Reshaping a minibinder for a YCII-related protein

A phenylalanine stands out on the helical surface of our target, a bacterial YCII-related domain-containing protein. Its ring shares the site with a few other nonpolar side chains and a mix of polar and charged ones.

The target sequence: MFVLILKYVASIEKIDELIPAHRQFLDKYYLRNKFICSGAQVPRTGGIILCNANDKEEVKQIIAEDPFYIFKVAKYDILEFIPSKYAPDFESFI

The starting binder, a 69-residue helical design: SASEIAELRRRISLITRMIIAELRRLRRVRRSGRPGREERIRQIEARIEELDEELPMLYEMLKEAQENN

Predicted starting complex, target first:
Amino acid sequence: MFVLILKYVASIEKIDELIPAHRQFLDKYYLRNKFICSGAQVPRTGGIILCNANDKEEVKQIIAEDPFYIFKVAKYDILEFIPSKYAPDFESFI
Amino acid sequence: SASEIAELRRRISLITRMIIAELRRLRRVRRSGRPGREERIRQIEARIEELDEELPMLYEMLKEAQENN
């Protein structure tokens, strides 16, 4: 399972221009059952995506489709972890 | 140009919305339990792949148009 940490490296104005395209990208991968949850960081320095792709190579391929990545307004950190303990209702995402 | 950037964004948004619509249809067909749904699933997946293949070139064109503008 993967935690994707987005760090904004452009102005909030440039980020906001791309948000509609970024949200379409998110919808695609929610519908493909790859994204579980996502949101803005507090404070708004970036975003976080909880992702259950098959492996890190698939995660990199998914990231390559994000307008924020394509237009270099955000950088991704990929953290992989093993979900060894979780709330019972979370099992369907593993 | 600004008009070229706007047209490329419109084209990308249209194709992406078509993919999202097909993915929603795919989810409904998978959940239906109807006999023969495997062939419909394959046809929907093939359409999604065709649409996905159009996007990389459009994003590259948009990136180039923005760098030159």

Every structure here, and every gain, loss or tie, is computed rather than measured. Each trial edits the current lead, the best design so far, and is compared with it.

Trial 1. Binder residues Ile19 and Leu23 lie on its first helix, Ile19 against target Lys28 and Leu23 against target Leu31 and Arg32. Should I19E with L23D bind worse than the current lead? Result: yes, worse, the prediction says. No reliable pose emerges. Acids may look suited to basic neighbours, but they probably sacrifice nonpolar packing.

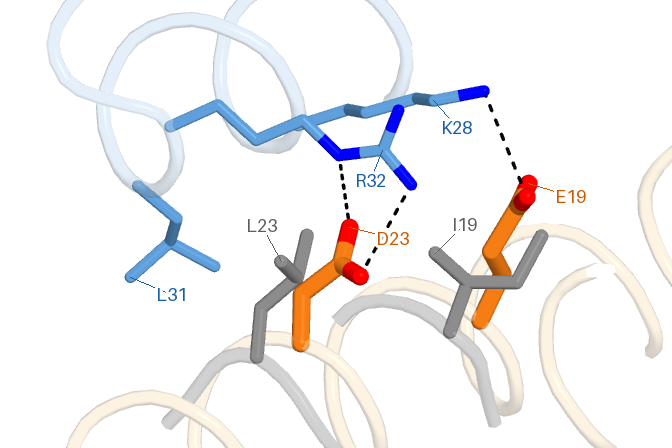
I19E and L23D near target Lys28, Leu31 and Arg32, with old side chains gray, new ones orange and target residues blue. The close-ups each come from a single predicted structure, whose polar contacts are dashed; the discussion ignores those that don't recur across predictions.

Trial 2. Binder Arg11 has no lasting target contact, while Ser13 hydrogen-bonds to target Gln24. Is binding impaired by R11Q with S13L? Result: yes, it is predicted to be impaired. The placement becomes uncertain. Leucine lacks serine's hydroxyl, a possible cause, though the edits are not separated here.

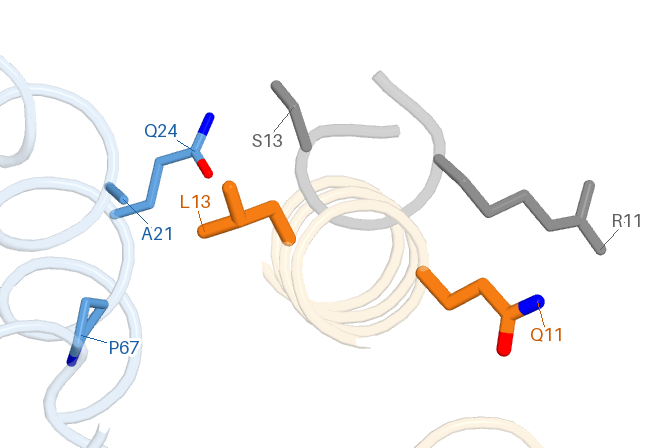
R11Q and S13L, with target Ala21, Gln24 and Pro67.

Trial 3. Binder Ile19 rests on target Lys28, and Leu62, on the second helix, grazes target Phe71. Do I19W and L62I make a weaker binder? Result: yes, a weaker one in the model. There is no dependable pose to inspect. Tryptophan may be too bulky, or the branched isoleucine may fit poorly.

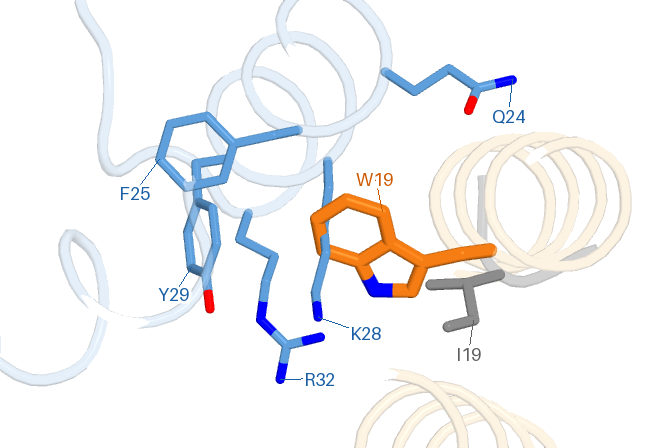
I19W laid onto the earlier pose, with target Gln24, Phe25, Lys28, Tyr29 and Arg32.

Trial 4. Binder Ile20 nestles among target Gln24, Asp27 and Leu31. Up, down or flat: predicted binding after I20E? Result: down. The variant finds no convincing position, plausibly because a negative charge suits neither the greasy Leu31 nor the acidic Asp27.

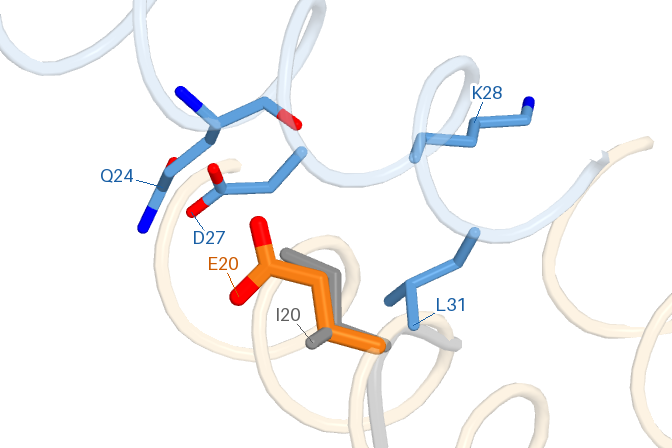
I20E laid onto the earlier pose, with target Gln24, Asp27, Lys28 and Leu31.

Trial 5. Binder Tyr59 leans on target Ile70. Should the Y59K variant bind worse? Result: yes, it is expected to. Its docking is unresolved. A flexible, charged lysine is probably a poor replacement for a broad ring against isoleucine.

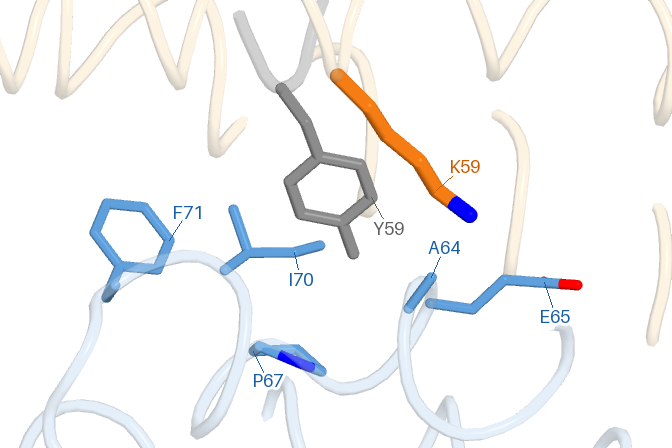
Y59K, with target Ala64, Glu65, Pro67, Ile70 and Phe71.

Trial 6. Binder Asp52 forms salt bridges with target Lys28 and Arg32. Does D52P impair binding? Result: yes, as modelled. No trustworthy pose remains. Proline removes the charge and tends to disrupt helices, and either could explain the loss.

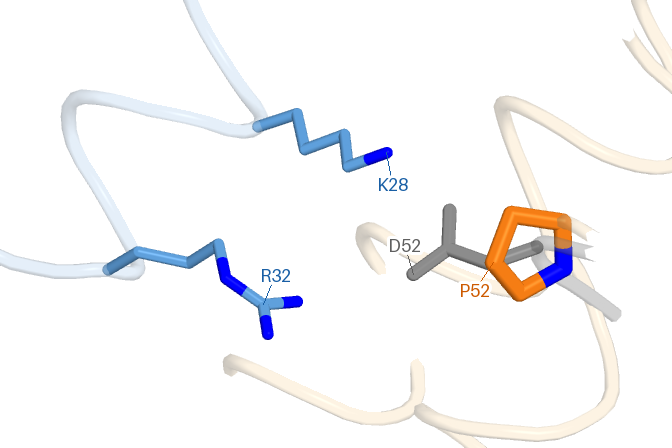
D52P laid onto the earlier pose, with target Lys28 and Arg32.

Trial 7. Binder Gln66, late in the second helix, touches target Phe71. Does Q66N weaken the binder? Result: no, it is predicted to be far stronger. Asn66 keeps the Phe71 contact and hydrogen-bonds to the backbone of target Ile70. That bond may help secure this end of the helix, though it need not be unique to asparagine. Q66N enters the current lead.

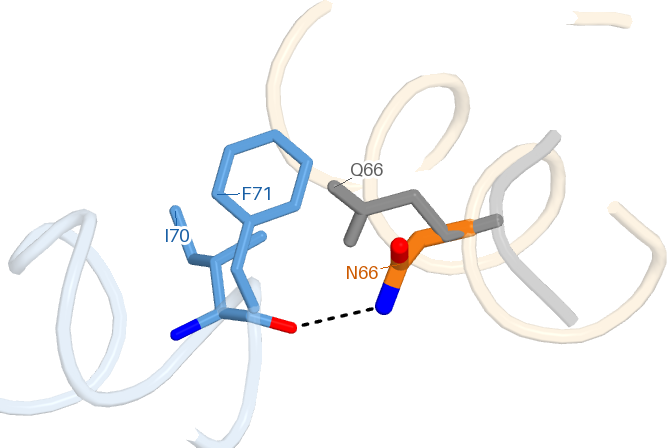
Q66N near target Ile70 and Phe71, with the old binder laid onto the new pose.

Trial 8. In the current lead, binder Ile5 also meets target Phe71. Up, down or flat after I5W? Result: sharply down, by prediction. Trp5 still packs against Phe71, so the contacts do not explain the drop. The larger ring may simply fit less well.

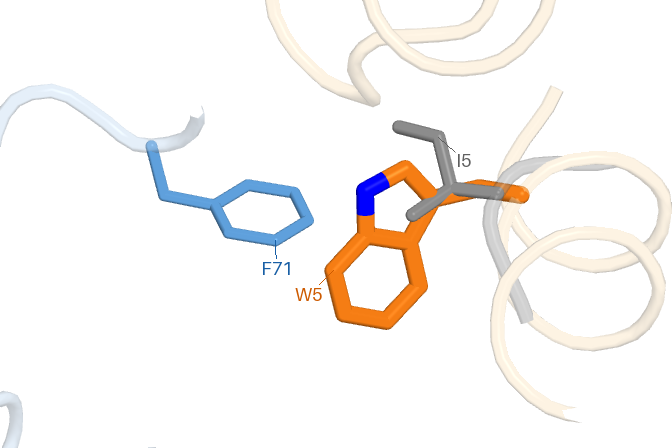
I5W, with target Phe71.

Trial 9. Binder Ser13 hydrogen-bonds to target Gln24. Should S13L on its own bind worse than the current lead? Result: yes, the model makes it far worse. The pose is no longer reliable. This time the leucine is isolated, suggesting that the position prefers a small polar residue.

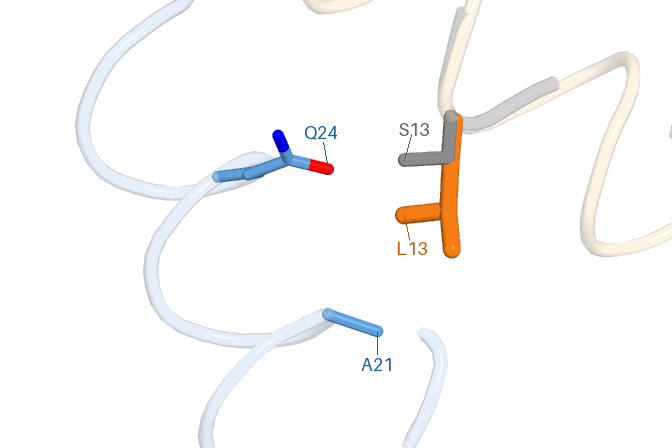
S13L, with target Ala21 and Gln24.

Trial 10. Binder Leu62 now packs against target Ile70 and Phe71, while Glu67 only brushes target Lys72. Is binding impaired by L62Q with E67N? Result: yes, severely in the prediction. Gln62 keeps the same neighbours, and Asn67 hydrogen-bonds to Lys72. A polar amide on a nonpolar patch may be costly, as may losing the acid near Lys72.

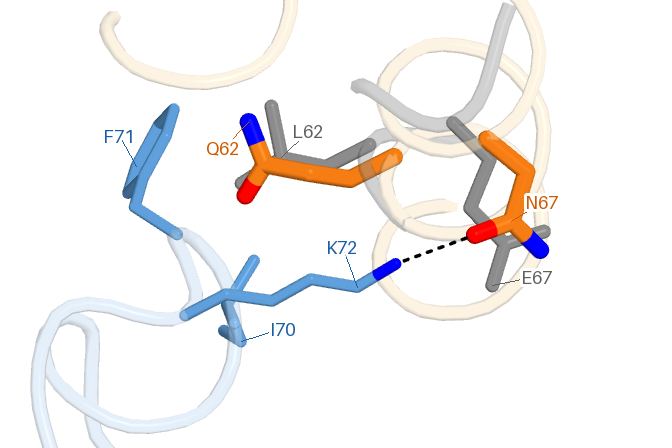
L62Q and E67N, with target Ile70, Phe71 and Lys72.

Trial 11. Binder Leu23 contacts target Leu31 and Arg32. Binder Tyr59 rests on target Glu65 and Ile70 and hydrogen-bonds to Glu65. Do L23M and Y59F make a weaker binder? Result: yes, a much weaker one is predicted. Although both edits are conservative, the placement turns uncertain. Leucine's shape, tyrosine's hydroxyl or both may matter.

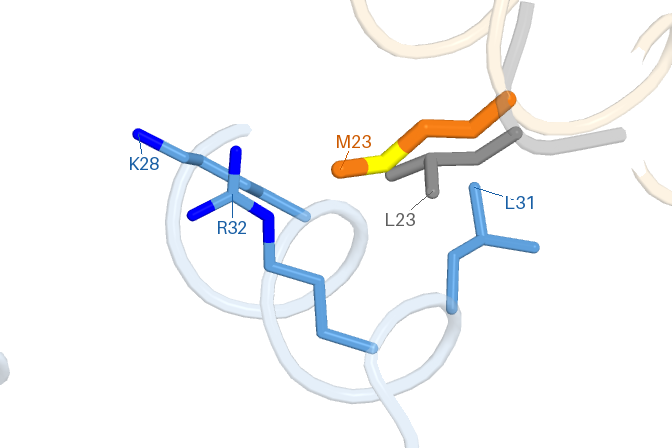
L23M, with target Lys28, Leu31 and Arg32.

Trial 12. Binder Arg24 lies against target Leu31, and Tyr59 against target Glu65 and Ile70. Up, down or flat after R24W with Y59K? Result: computed binding is well down. Trp24 keeps the Leu31 contact. Lys59 retains tyrosine's neighbours, forms a salt bridge with Glu65 and hydrogen-bonds to its backbone. Elsewhere, binder Arg27 reaches target Leu31 and Asn33, and binder Glu67 pairs with target Lys72. These gains leave the loss unexplained, though Y59K also fared poorly alone.

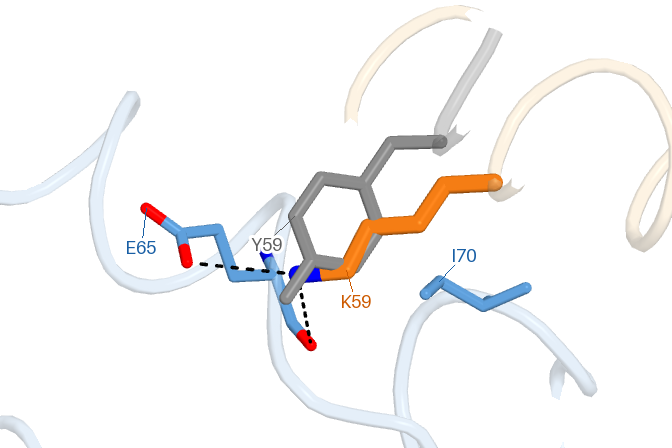
Y59K, with target Glu65 and Ile70.

Trial 13. Binder Leu62 covers target Ile70 and Phe71. Should the L62H variant bind worse? Result: yes, it is expected to bind far worse. No credible pose is found. Histidine is more polar and rigid than leucine, and probably suits this greasy surface poorly.

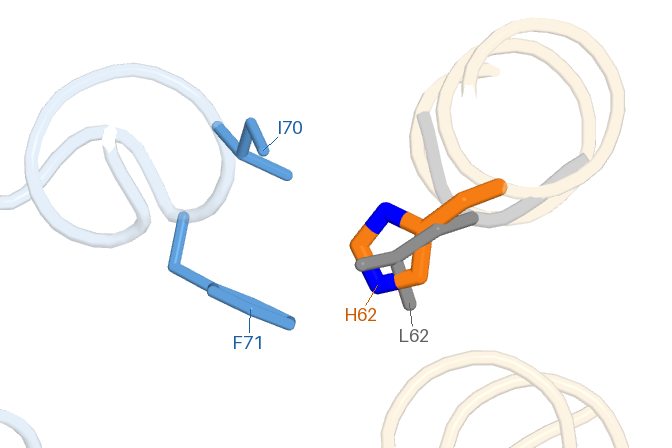
L62H, with target Ile70 and Phe71.

Trial 14. Binder Arg9, on the first helix, lies against target Phe71. Is binding impaired by R9F? Result: not at all, it is predicted to be enhanced. Phe9 touches target Ala21 and Pro67 as well as Phe71, and binder Arg24 gains a salt bridge to target Asp27. Covering this nonpolar patch with a ring apparently outweighs the contacts lost: binder Ser13's hydrogen bond to Gln24, Asp52's bridge to Lys28 and Leu62's packing against Phe71. R9F is carried forward.

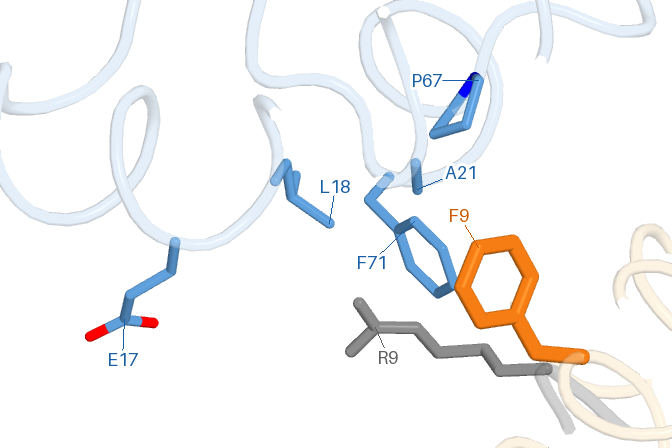
R9F, with target Glu17, Leu18, Ala21, Pro67 and Phe71.

Trial 15. Binder Asp52 now pairs only with target Arg32, and Asn66 bonds to the backbone of target Ile70. Do D52E and N66Q weaken the binder? Result: no, the model has it stronger. Glu52 bridges to both target Lys28 and Arg32, despite approaching the like-charged target Glu65. The restored Gln66 keeps the backbone bond, so either amide can make it. Glutamate's longer reach may be the benefit, but neither edit is tested alone. Both join the current lead.

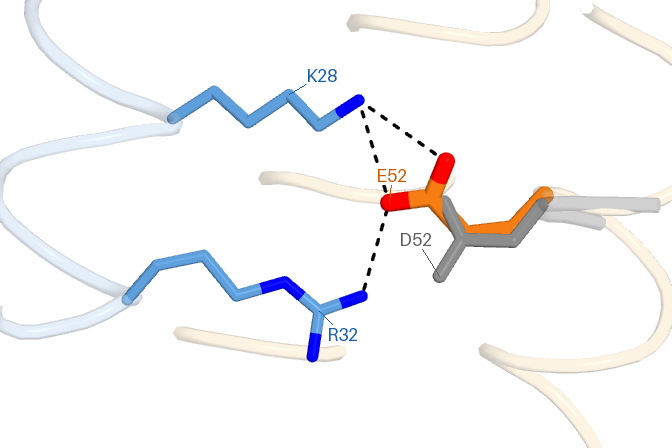
D52E, with target Lys28 and Arg32.

Trial 16. Binder Ser13 now makes a backbone hydrogen bond with target Gln24, and binder Thr16 packs against the same residue. Up, down or flat after S13L with T16L? Result: down, in the calculation. Leu13 meets target Ala21, and Leu16 meets Gln24 and Lys28. Binder Ile20 gains contact with target Asp27, and Glu52 no longer sits near Glu65. The hydrogen bond is gone, however, and the extra packing seems not to compensate.

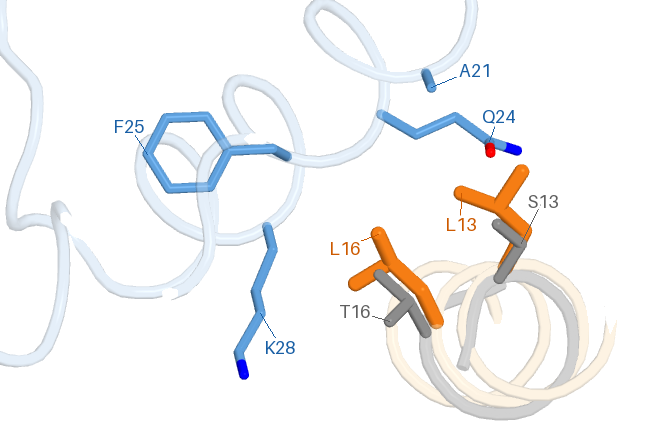
S13L and T16L, with target Ala21, Gln24, Phe25 and Lys28.

Trial 17. Binder Glu7 makes no persistent contact with the target. Should E7R bind worse than the current lead? Result: no, it is predicted to bind about the same. Arg7 also stays clear of the target, which probably explains why reversing the charge matters so little. The edit is not kept.

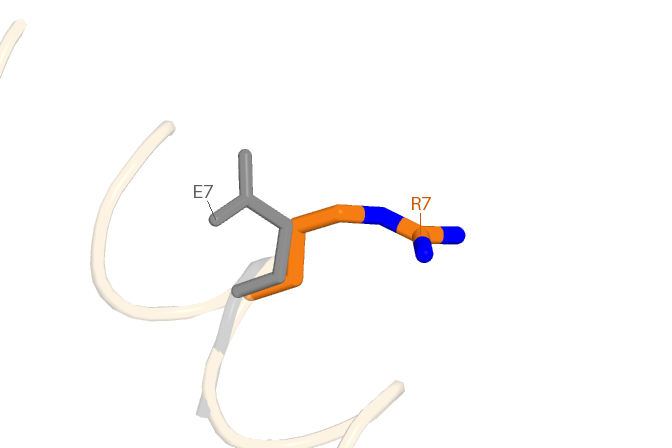
E7R, with no target residue close enough to be drawn.

The best design overall comes from trial 15. It differs from the start only by R9F and D52E, since position 66 returns to glutamine. Its interface is modelled with confidence, and it is predicted to bind far better than the starting design.

The final sequence: SASEIAELFRRISLITRMIIAELRRLRRVRRSGRPGREERIRQIEARIEELEEELPMLYEMLKEAQENN

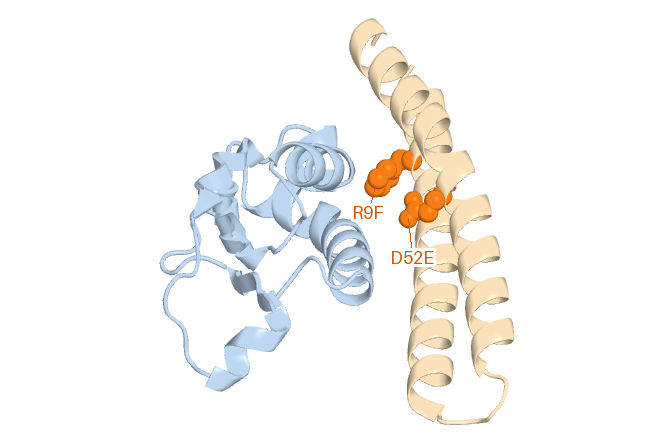
The final complex, with the target pale blue, the binder pale orange and side chains that differ from the start as orange spheres.

What does this target want? The predictions favor well-fitted nonpolar cover around its Phe71 and Ile70: an aromatic ring at binder position 9, isoleucine at 5, tyrosine at 59 and leucine at 62. An amide at 66 can bond to the Ile70 backbone.

Around target Gln24 and Leu31, they favor keeping the binder's small, polar Ser13 and its aliphatic Ile20 and Leu23, with Thr16 and Arg17 packing against Gln24. Charges belong where they have partners: an acid at 52, probably best as glutamate, for target Lys28 and Arg32, and arginine at 24 for target Asp27.

The predictions argue against charged or polar replacements at 20 and 62, lysine at 59, tryptophan at 5, leucine at 13 and proline at 52. Changes to Ile19 also fare poorly, though they are only tried alongside other edits.